Nanobody variants against a Eubacteriales heavy-metal-associated domain

The nanobody covered a surface of this Eubacteriales heavy-metal-associated domain-containing protein formed by a cysteine-bearing loop, the adjoining helix and neighboring loops rich in acidic residues. All structures and binding changes described here came from a computational model that assessed predicted interfaces, and none was measured.

Target sequence: MRVFMSKQYLLEGLCCEKCAAKIEKGINQLGGVQKAAVDPETTILSIDFKPDATADSLFEEIKKIVETNDPDVVIKNGVA

Starting nanobody sequence: QVQLVESGGGLVQAGGSLRLSCGASGTTSIPDGMGWYRQASGKQRELVASIWGGGWINYADSVKGRFTISRDNAKNTVYLQMNSLKPEDTAVYYCKAVDVGYDSNYHYWGQGTQVTVSS

Here is the predicted structure of the unmutated complex.
């Protein structure tokens, strides 16, 4: 059984469909990411990871992609 | 370049209401997203409300049920209706707009409007 196959982040302040699309595209191109999607109703970024990857190992790259597309977004844990 | 002009701030008693306006000029198209932020003295700027080009709306938890964001696309203007105001809502309120270009995203801020809520 694989642990940590998915992770959710709240992208607080995200307000633009095109920005969300660029974030999704950038994260989907990362090695170790199976699928990433942003839900505009909730501003939650959901990421499914490949079996060999972890959220912790990719977080700084994910953060950089988000901040590059909207520097005013605050990334929070999506569970809360 | 897009220019944002906020108006509607002022002094109001607790329990009162204010309506903020933010007009966007310097563009022939509607921004891809707009929102309101606020900064209280000594604190970091925080999200209040945002509205997406496609009409999705998000609020900070602290203002849900009291504040309403809306948009008039014909006037290229976004509004923030603030009801049931509390002293902790006292802050400078800033309008933000996002416009997505081919190679980069452009982010614009207004100069801010003061909202002061007295007891």
């Amino acid at each position: 059984m694989r642990v940590f196959m998915s992770k959710q982040y709240l992208l607080e302040g995200l307000c633009c469909e095109k920005c969300a699309a660029k974030i999704e595209k950038g994260i989907n191109q990362l090695g170790g990411v199976q699928k990433a999607a942003v839900d505009p109703e909730t501003t939650i970024l959901s990421i499914d990871f490949k079996p060999d990857a972890t959220a912790d190992s990719l977080f700084e790259e994910i953060k950089k992609i988000v901040e590059t597309n909207d520097p005013d977004v605050v990334i929070k844990n999506g569970v809360a | 370049q897009v220019q944002l002009v906020e108006s509607g701030g002022g002094l109001v008693q607790a329990g009162g209401s204010l309506r903020l306006s933010c007009g966007a000029s310097g563009t022939t198209s509607i921004p891809d997203g707009m929102g309101w932020y606020r900064q209280a003295s000594g604190k970091q700027r925080e999200l209040v409300a945002s509205i997406w080009g496609g009409g999705w709306i998000n609020y900070a938890d602290s203002v849900k049920g009291r504040f309403t964001i809306s948009r008039d696309n014909a006037k290229n203007t976004v509004y923030l209706q603030m009801n049931s105001l509390k002293p902790e809502d006292t802050a400078v309120y800033y309008c933000k707009a996002v416009d997505v270009g081919y190679d980069s995203n452009y982010h614009y801020w207004g100069q801010g409007t003061q909202v002061t809520v007295s007891s």

Numbering ran sequentially along each chain, without an antibody numbering scheme. Each variant was built on the running best, initially the starting nanobody, and compared with it. Mutated residues always belonged to the binder.

1. Serine 50 to arginine in CDR2 was paired with serine 104 to glycine in CDR3. Ser50 had grazed target Leu14 and Cys15, and Ser104 target Lys22. The variant scored far below the running best and had no reliable pose. Arginine may have been too large for the space beside the cysteine loop.

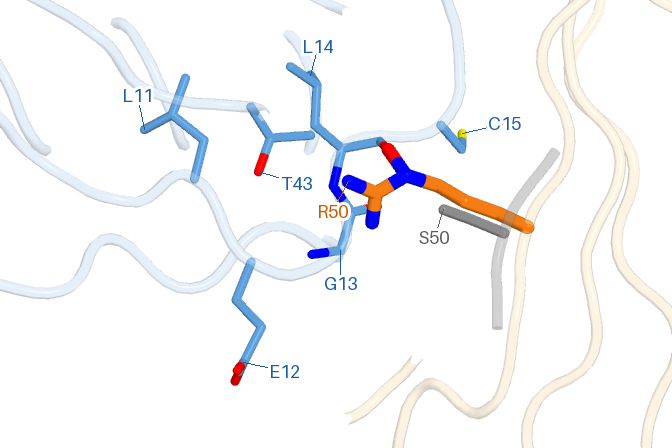
Serine 50 to arginine near target Leu14 and Cys15, with the old side chain in gray, the new one in orange and target residues in blue. Throughout, dashed lines are the polar contacts of just the one model drawn; the description keeps to bonds found in a majority of the models.

2. Glycine 54 to tyrosine and asparagine 58 to histidine both altered CDR2. The Gly54 backbone had hydrogen-bonded to target Glu17, while Asn58 had bonded to the backbone of target Glu41 and rested against Thr43. Binding was predicted to diminish sharply, and the nanobody could not be placed with confidence. Either ring might have disturbed these closely spaced hydrogen bonds.

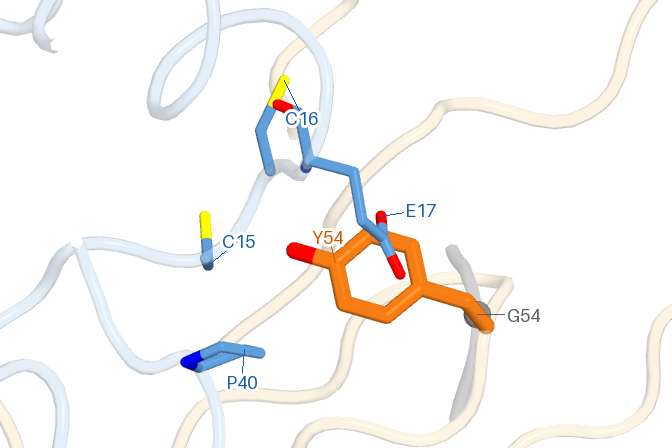
Glycine 54 to tyrosine, overlaid on the earlier pose near target Cys16, Glu17 and Pro40.

3. Serine 50 to arginine came with tyrosine 102 to leucine in CDR3. Ser50 had brushed target Leu14 and Cys15, and Tyr102 had only just reached target Lys22. The pair was predicted to impair binding severely, leaving the pose uncertain. A repeat of this result with a different partner cast suspicion on Arg50, although it was never tested alone.

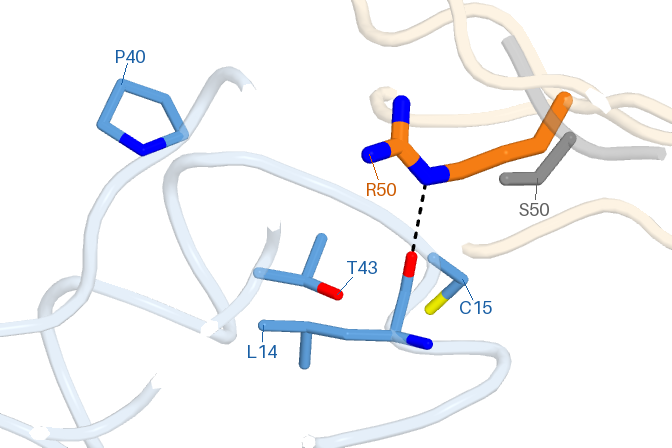
Serine 50 to arginine beside target Leu14, Cys15, Pro40 and Thr43.

4. Tryptophan 56 to methionine in CDR2 accompanied tyrosine 102 to tryptophan. Trp56 had lain against target Glu17, Pro40 and Glu41, and Tyr102 had skimmed target Lys22. This variant scored below the running best. Met56 kept Pro40 and Glu41 but lost Glu17, while Trp102 remained marginal. A narrow methionine probably covered this patch less well than the broad indole ring.

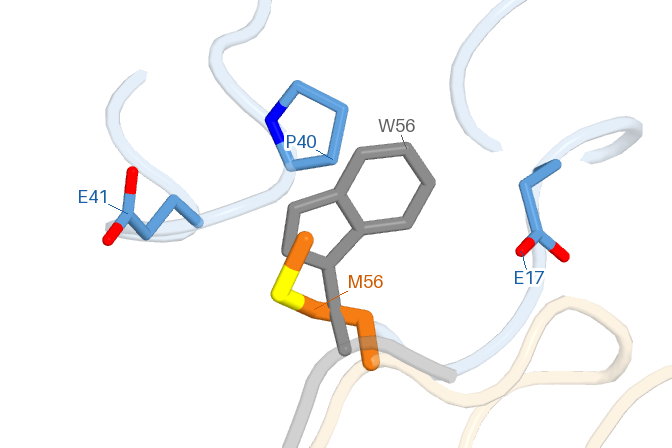
Tryptophan 56 to methionine with target Glu17, Pro40 and Glu41.

5. Aspartate 32 to arginine in CDR1 was combined with glycine 53 to proline in CDR2. Asp32 had formed a salt bridge with target Lys18, and the Gly53 backbone a hydrogen bond with target Glu17. Predicted binding was greatly diminished, and no dependable pose emerged. Arginine would have faced a like charge on Lys18, and proline, which lacks a backbone NH, might have distorted the loop.

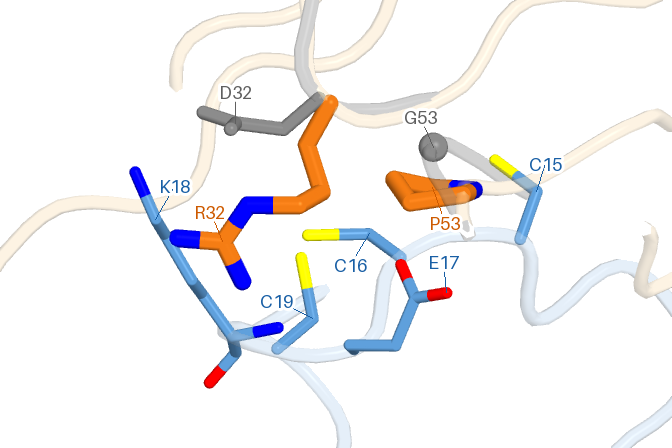
Aspartate 32 to arginine and glycine 53 to proline, overlaid on the earlier pose near target Glu17 and Lys18.

6. Tryptophan 56 to histidine was made with asparagine 105 to aspartate in CDR3. Trp56 had covered target Glu17, Pro40 and Glu41, while Asn105 had hydrogen-bonded to target Lys22 and the Asn69 backbone. The result scored well below the running best, with its placement unresolved. Histidine offered less packing surface, and aspartate could not donate a hydrogen bond as an amide does, so either might have contributed.

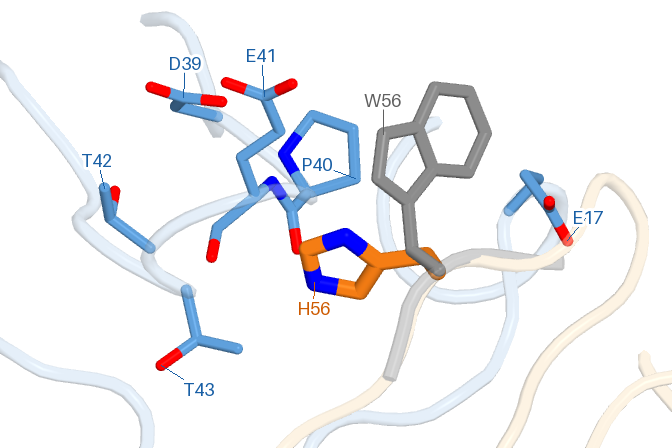
Tryptophan 56 to histidine, overlaid on the earlier pose near target Glu17, Pro40 and Glu41.

7. Serine 50 to asparagine and tryptophan 52 to tyrosine changed the CDR2 face toward the cysteine loop. Ser50 had made only glancing contact there. Trp52 had hydrogen-bonded to the backbone of target Leu14 and packed against Leu14 through Glu17, Ala20 and Pro40. The mutations were predicted to impair binding heavily and gave no trustworthy pose. Tyrosine may have fitted the indole's site poorly, or Asn50 may have crowded it.

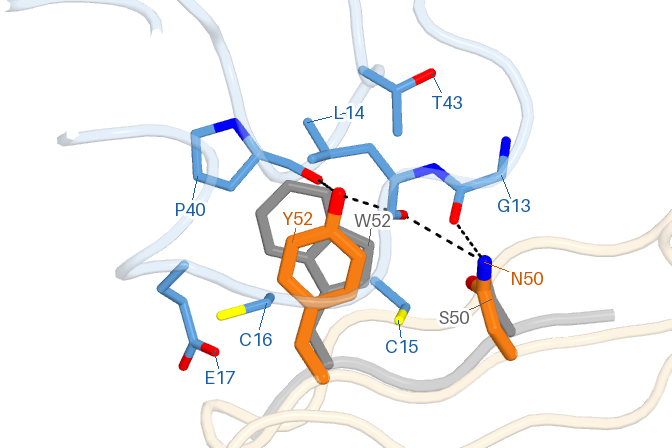
Tryptophan 52 to tyrosine and serine 50 to asparagine near target Leu14 through Glu17 and Pro40.

8. Glycine 53 to arginine was paired with glycine 55 to aspartate in the same loop. The Gly53 backbone had bonded to target Glu17, which Gly55 only grazed. The variant fell far below the running best in score and lacked a convincing pose. Asp55 might have repelled Glu17, or losing both glycines might have strained the turn.

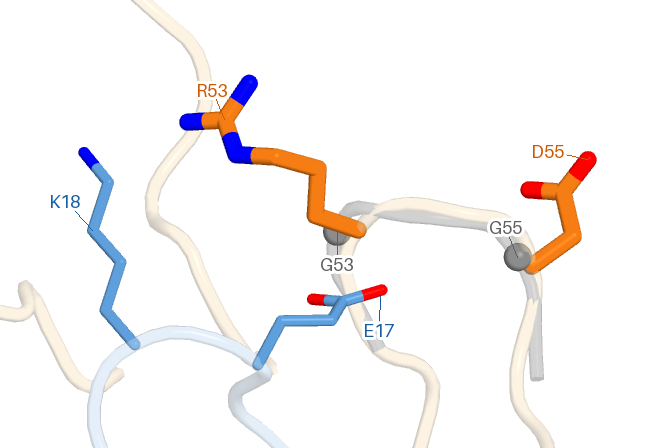
Glycine 53 to arginine and glycine 55 to aspartate, overlaid on the earlier pose near target Glu17 and Lys18.

9. Methionine 34 to leucine in CDR1 joined tryptophan 52 to threonine. Met34 had brushed target Cys15, whereas Trp52 had spanned the cysteine loop, Ala20 and Pro40. The variant scored about level with the running best and was not kept. Thr52 packed against target Cys15, Cys16 and Glu17 and hydrogen-bonded to Glu17. Leu34 stayed peripheral, and binder Val98 shifted from Cys16 to Cys15. The new bond may have offset the lost indole contacts.

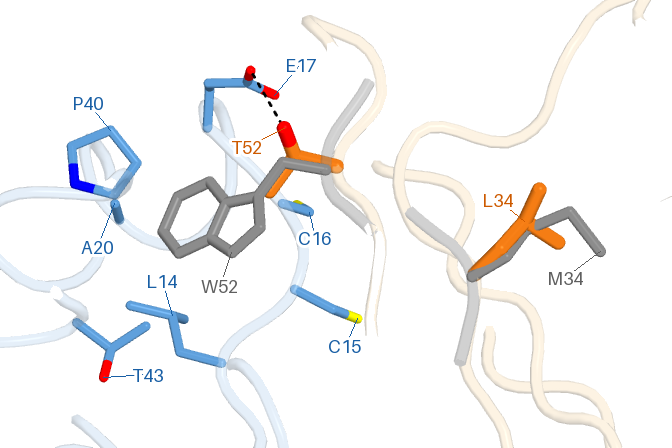
Tryptophan 52 to threonine and methionine 34 to leucine near target Cys15, Cys16 and Glu17.

10. Asparagine 58 to tyrosine came with serine 104 to aspartate. Asn58 had contacted the target's Glu41 backbone and Thr43, and Ser104 had lightly touched target Lys22. The model predicted severely impaired binding and settled on no pose. Tyrosine was probably too long to reproduce the backbone hydrogen bond, though a cost from Asp104 remained possible.

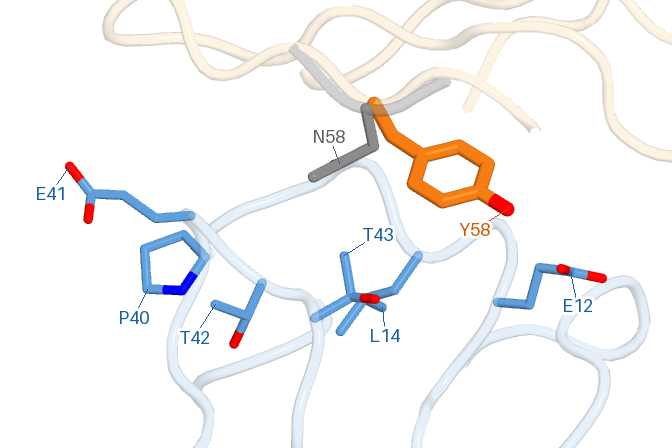
Asparagine 58 to tyrosine, overlaid on the earlier pose near target Glu41 and Thr43.

11. Glycine 33 to arginine in CDR1 accompanied tryptophan 52 to serine. Gly33 had skimmed target Cys15, and Trp52 had packed along that same loop. Scoring far below the running best, the variant had no secure placement. Serine gave up much packing surface, but small threonine had been tolerated there, so crowding by Arg33 was also plausible.

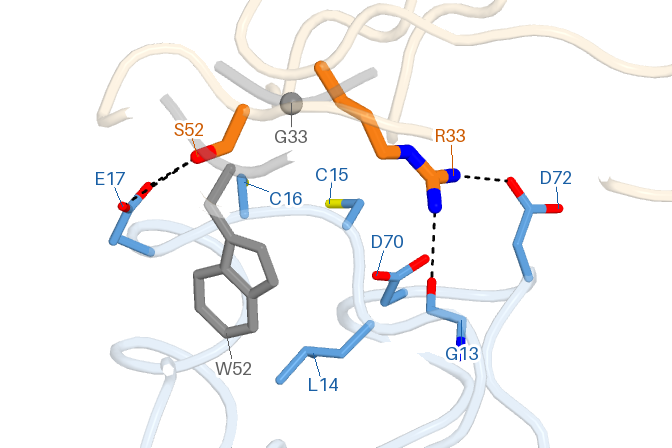
Tryptophan 52 to serine and glycine 33 to arginine near target Leu14 through Glu17.

12. Methionine 34 to valine was combined with glycine 101 to aspartate in CDR3. Met34 had grazed target Cys15, and the Gly101 backbone had hydrogen-bonded to target Lys22. The pair was predicted to improve binding and became the running best. Val34 remained marginal and Asp101 held no steady contact, while the backbone of binder Tyr102 took over the Lys22 bond. These contacts did not explain the gain, though a negative charge near the target's lysines may have helped.

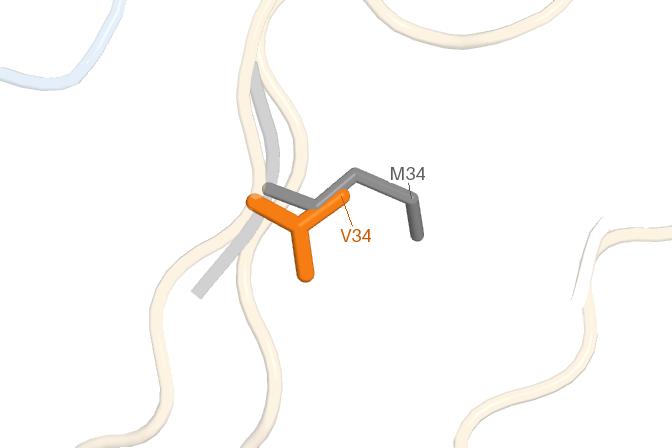
Methionine 34 to valine, with no target residue close enough to be drawn.

13. Lysine 96 to arginine and valine 100 to leucine both altered CDR3. Lys96 had formed salt bridges with target Asp70 and Asp72, and Val100 had leaned on target Lys18. Binding was predicted to diminish steeply, with the pose left in doubt. Both mutations preserved chemical character but added bulk, suggesting a tight fit at one site or both.

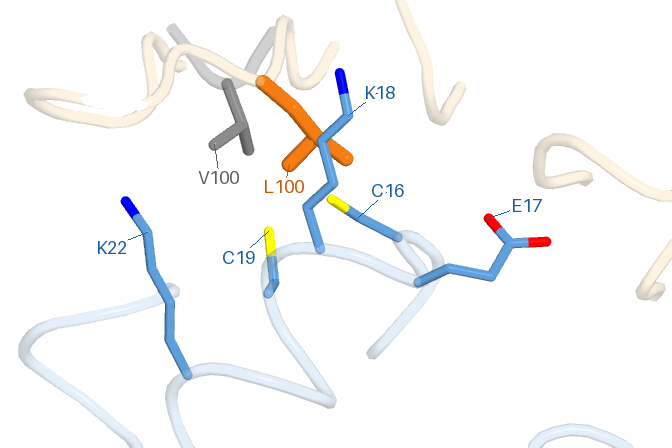
Valine 100 to leucine, overlaid on the earlier pose near target Lys18, Cys19 and Lys22.

14. Glycine 54 to valine was made with serine 104 to asparagine. The Gly54 backbone had bonded to target Glu17, and Ser104 had sat at the edge of target Lys22. This variant scored far below the running best and yielded no firm pose. Like tyrosine earlier, valine may have disfavored a turn shape open to glycine, although neither was tested alone.

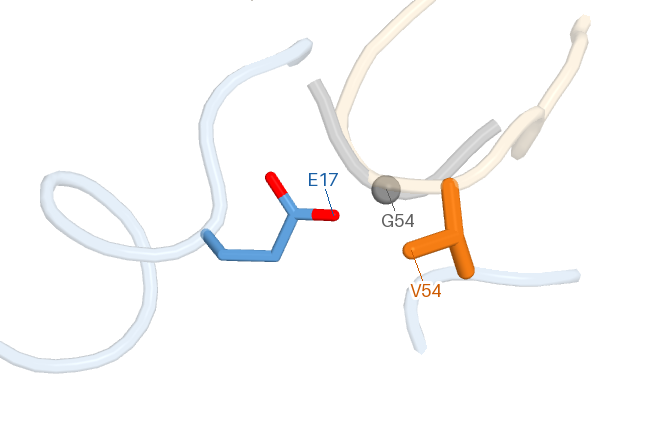
Glycine 54 to valine, overlaid on the earlier pose beside target Glu17.

15. Glycine 53 to aspartate was paired with asparagine 58 to methionine. Gly53 had bonded through its backbone to target Glu17, and Asn58 to the backbone of target Glu41. Together they were predicted to impair binding greatly, and the placement became unreliable. Asp53 would have brought negative charge toward Glu17, while methionine could not replace the amide's hydrogen bond.

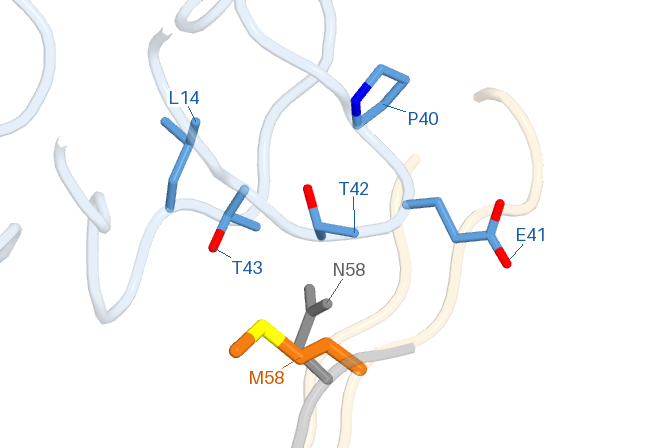
Asparagine 58 to methionine near target Pro40, Glu41 and Thr43.

16. Glycine 55 to tyrosine came with tryptophan 56 to arginine. Gly55 had brushed target Glu17, and Trp56 had rested on target Pro40 and Glu41. The variant scored much below the running best, without a credible pose. Arginine's charge suited this acidic patch in principle, but the lost ring or a strained turn may have outweighed it.

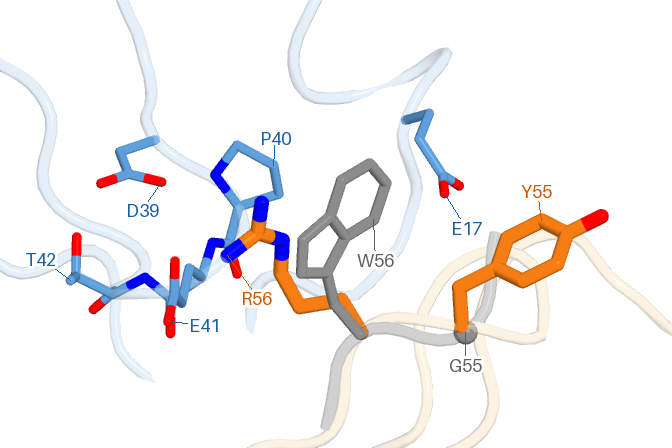
Tryptophan 56 to arginine and glycine 55 to tyrosine, overlaid on the earlier pose near target Glu17, Pro40 and Glu41.

17. Glycine 53 to arginine accompanied valine 100 to alanine. The Gly53 backbone had hydrogen-bonded to target Glu17, and Val100 had packed against target Lys18. This combination was predicted to boost binding and became the running best. Arg53 lost the Glu17 bond and only grazed target Cys15. Ala100 kept the packing and added a backbone hydrogen bond to Lys18. The binder's Asp101 backbone bonded to target Lys22, while its Asp32 stopped packing against Lys18. Smaller alanine may have let CDR3 settle closer, though neither mutation was isolated. Arg53 was evidently tolerated here, hinting that Asp55 had been the problem in variant 8.

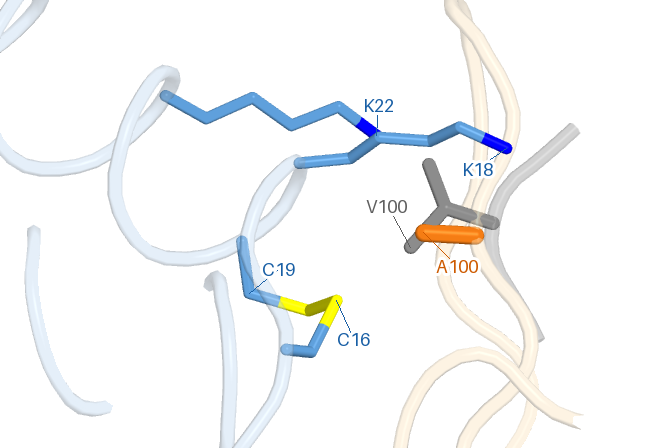
Valine 100 to alanine near target Cys16, Lys18, Cys19 and Lys22.

18. Glycine 33 to methionine was combined with asparagine 105 to glutamine. Gly33 had skimmed target Cys15, and Asn105 had hydrogen-bonded to target Lys22 and Asn69. Predicted binding was strongly impaired, and no clear pose was found. Methionine may have crowded the cysteine loop, or the longer amide may have overshot its partners.

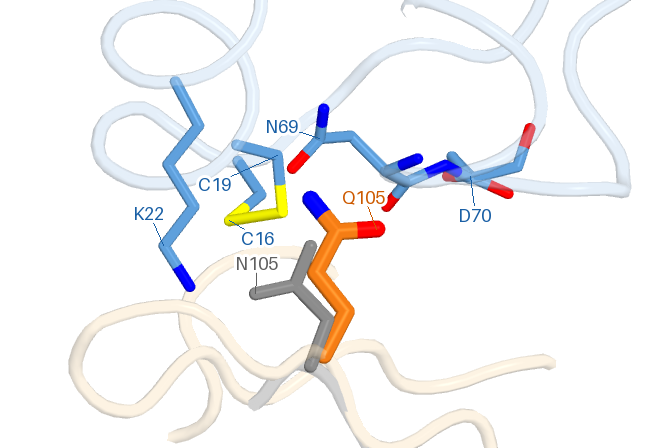
Asparagine 105 to glutamine, overlaid on the earlier pose near target Lys22, Asn69 and Asp70.

Variant 17 was the overall best, carrying Val34, Arg53, Ala100 and Asp101. It scored far above the starting nanobody, and its interface was predicted with confidence.

Final nanobody sequence: QVQLVESGGGLVQAGGSLRLSCGASGTTSIPDGVGWYRQASGKQRELVASIWRGGWINYADSVKGRFTISRDNAKNTVYLQMNSLKPEDTAVYYCKAVDADYDSNYHYWGQGTQVTVSS

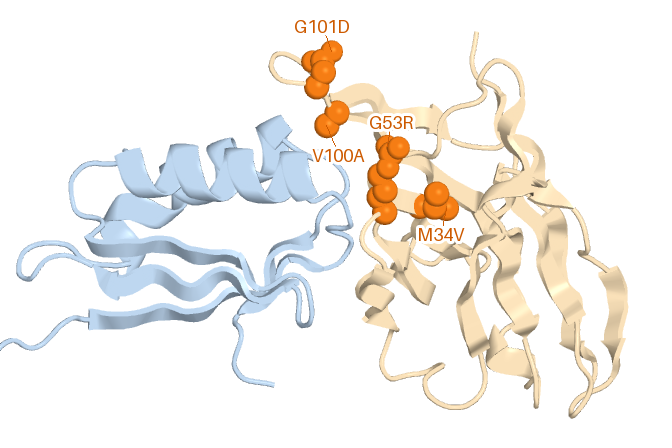
The final complex, with the target in pale blue, the binder in pale orange and side chains that differ from the start as orange spheres.

Against this target, the predictions favored broad packing over the cysteine loop and Pro40, supplied by binder Trp52 and Trp56, although threonine at 52 scored similarly alongside Leu34. They favored matched charges on either side, with binder Asp32 facing target Lys18 and binder Lys96 facing target Asp70 and Asp72. Short amides at binder positions 58 and 105 suited the target's Glu41 backbone and its Lys22 and Asn69, respectively. Small Ala100 and its neighbor Asp101 offered backbone hydrogen bonds to the helix lysines. Binder Leu47, Val98, His107 and Trp109, never varied, completed the packing.

The predictions disfavored larger side chains at binder positions 33, 50, 54 and 55, acidic residues near target Glu17, and replacement of binder Asp32, Trp56, Asn58, Lys96 or Asn105. Because every mutation came with a partner, these preferences remained inferences from pairs.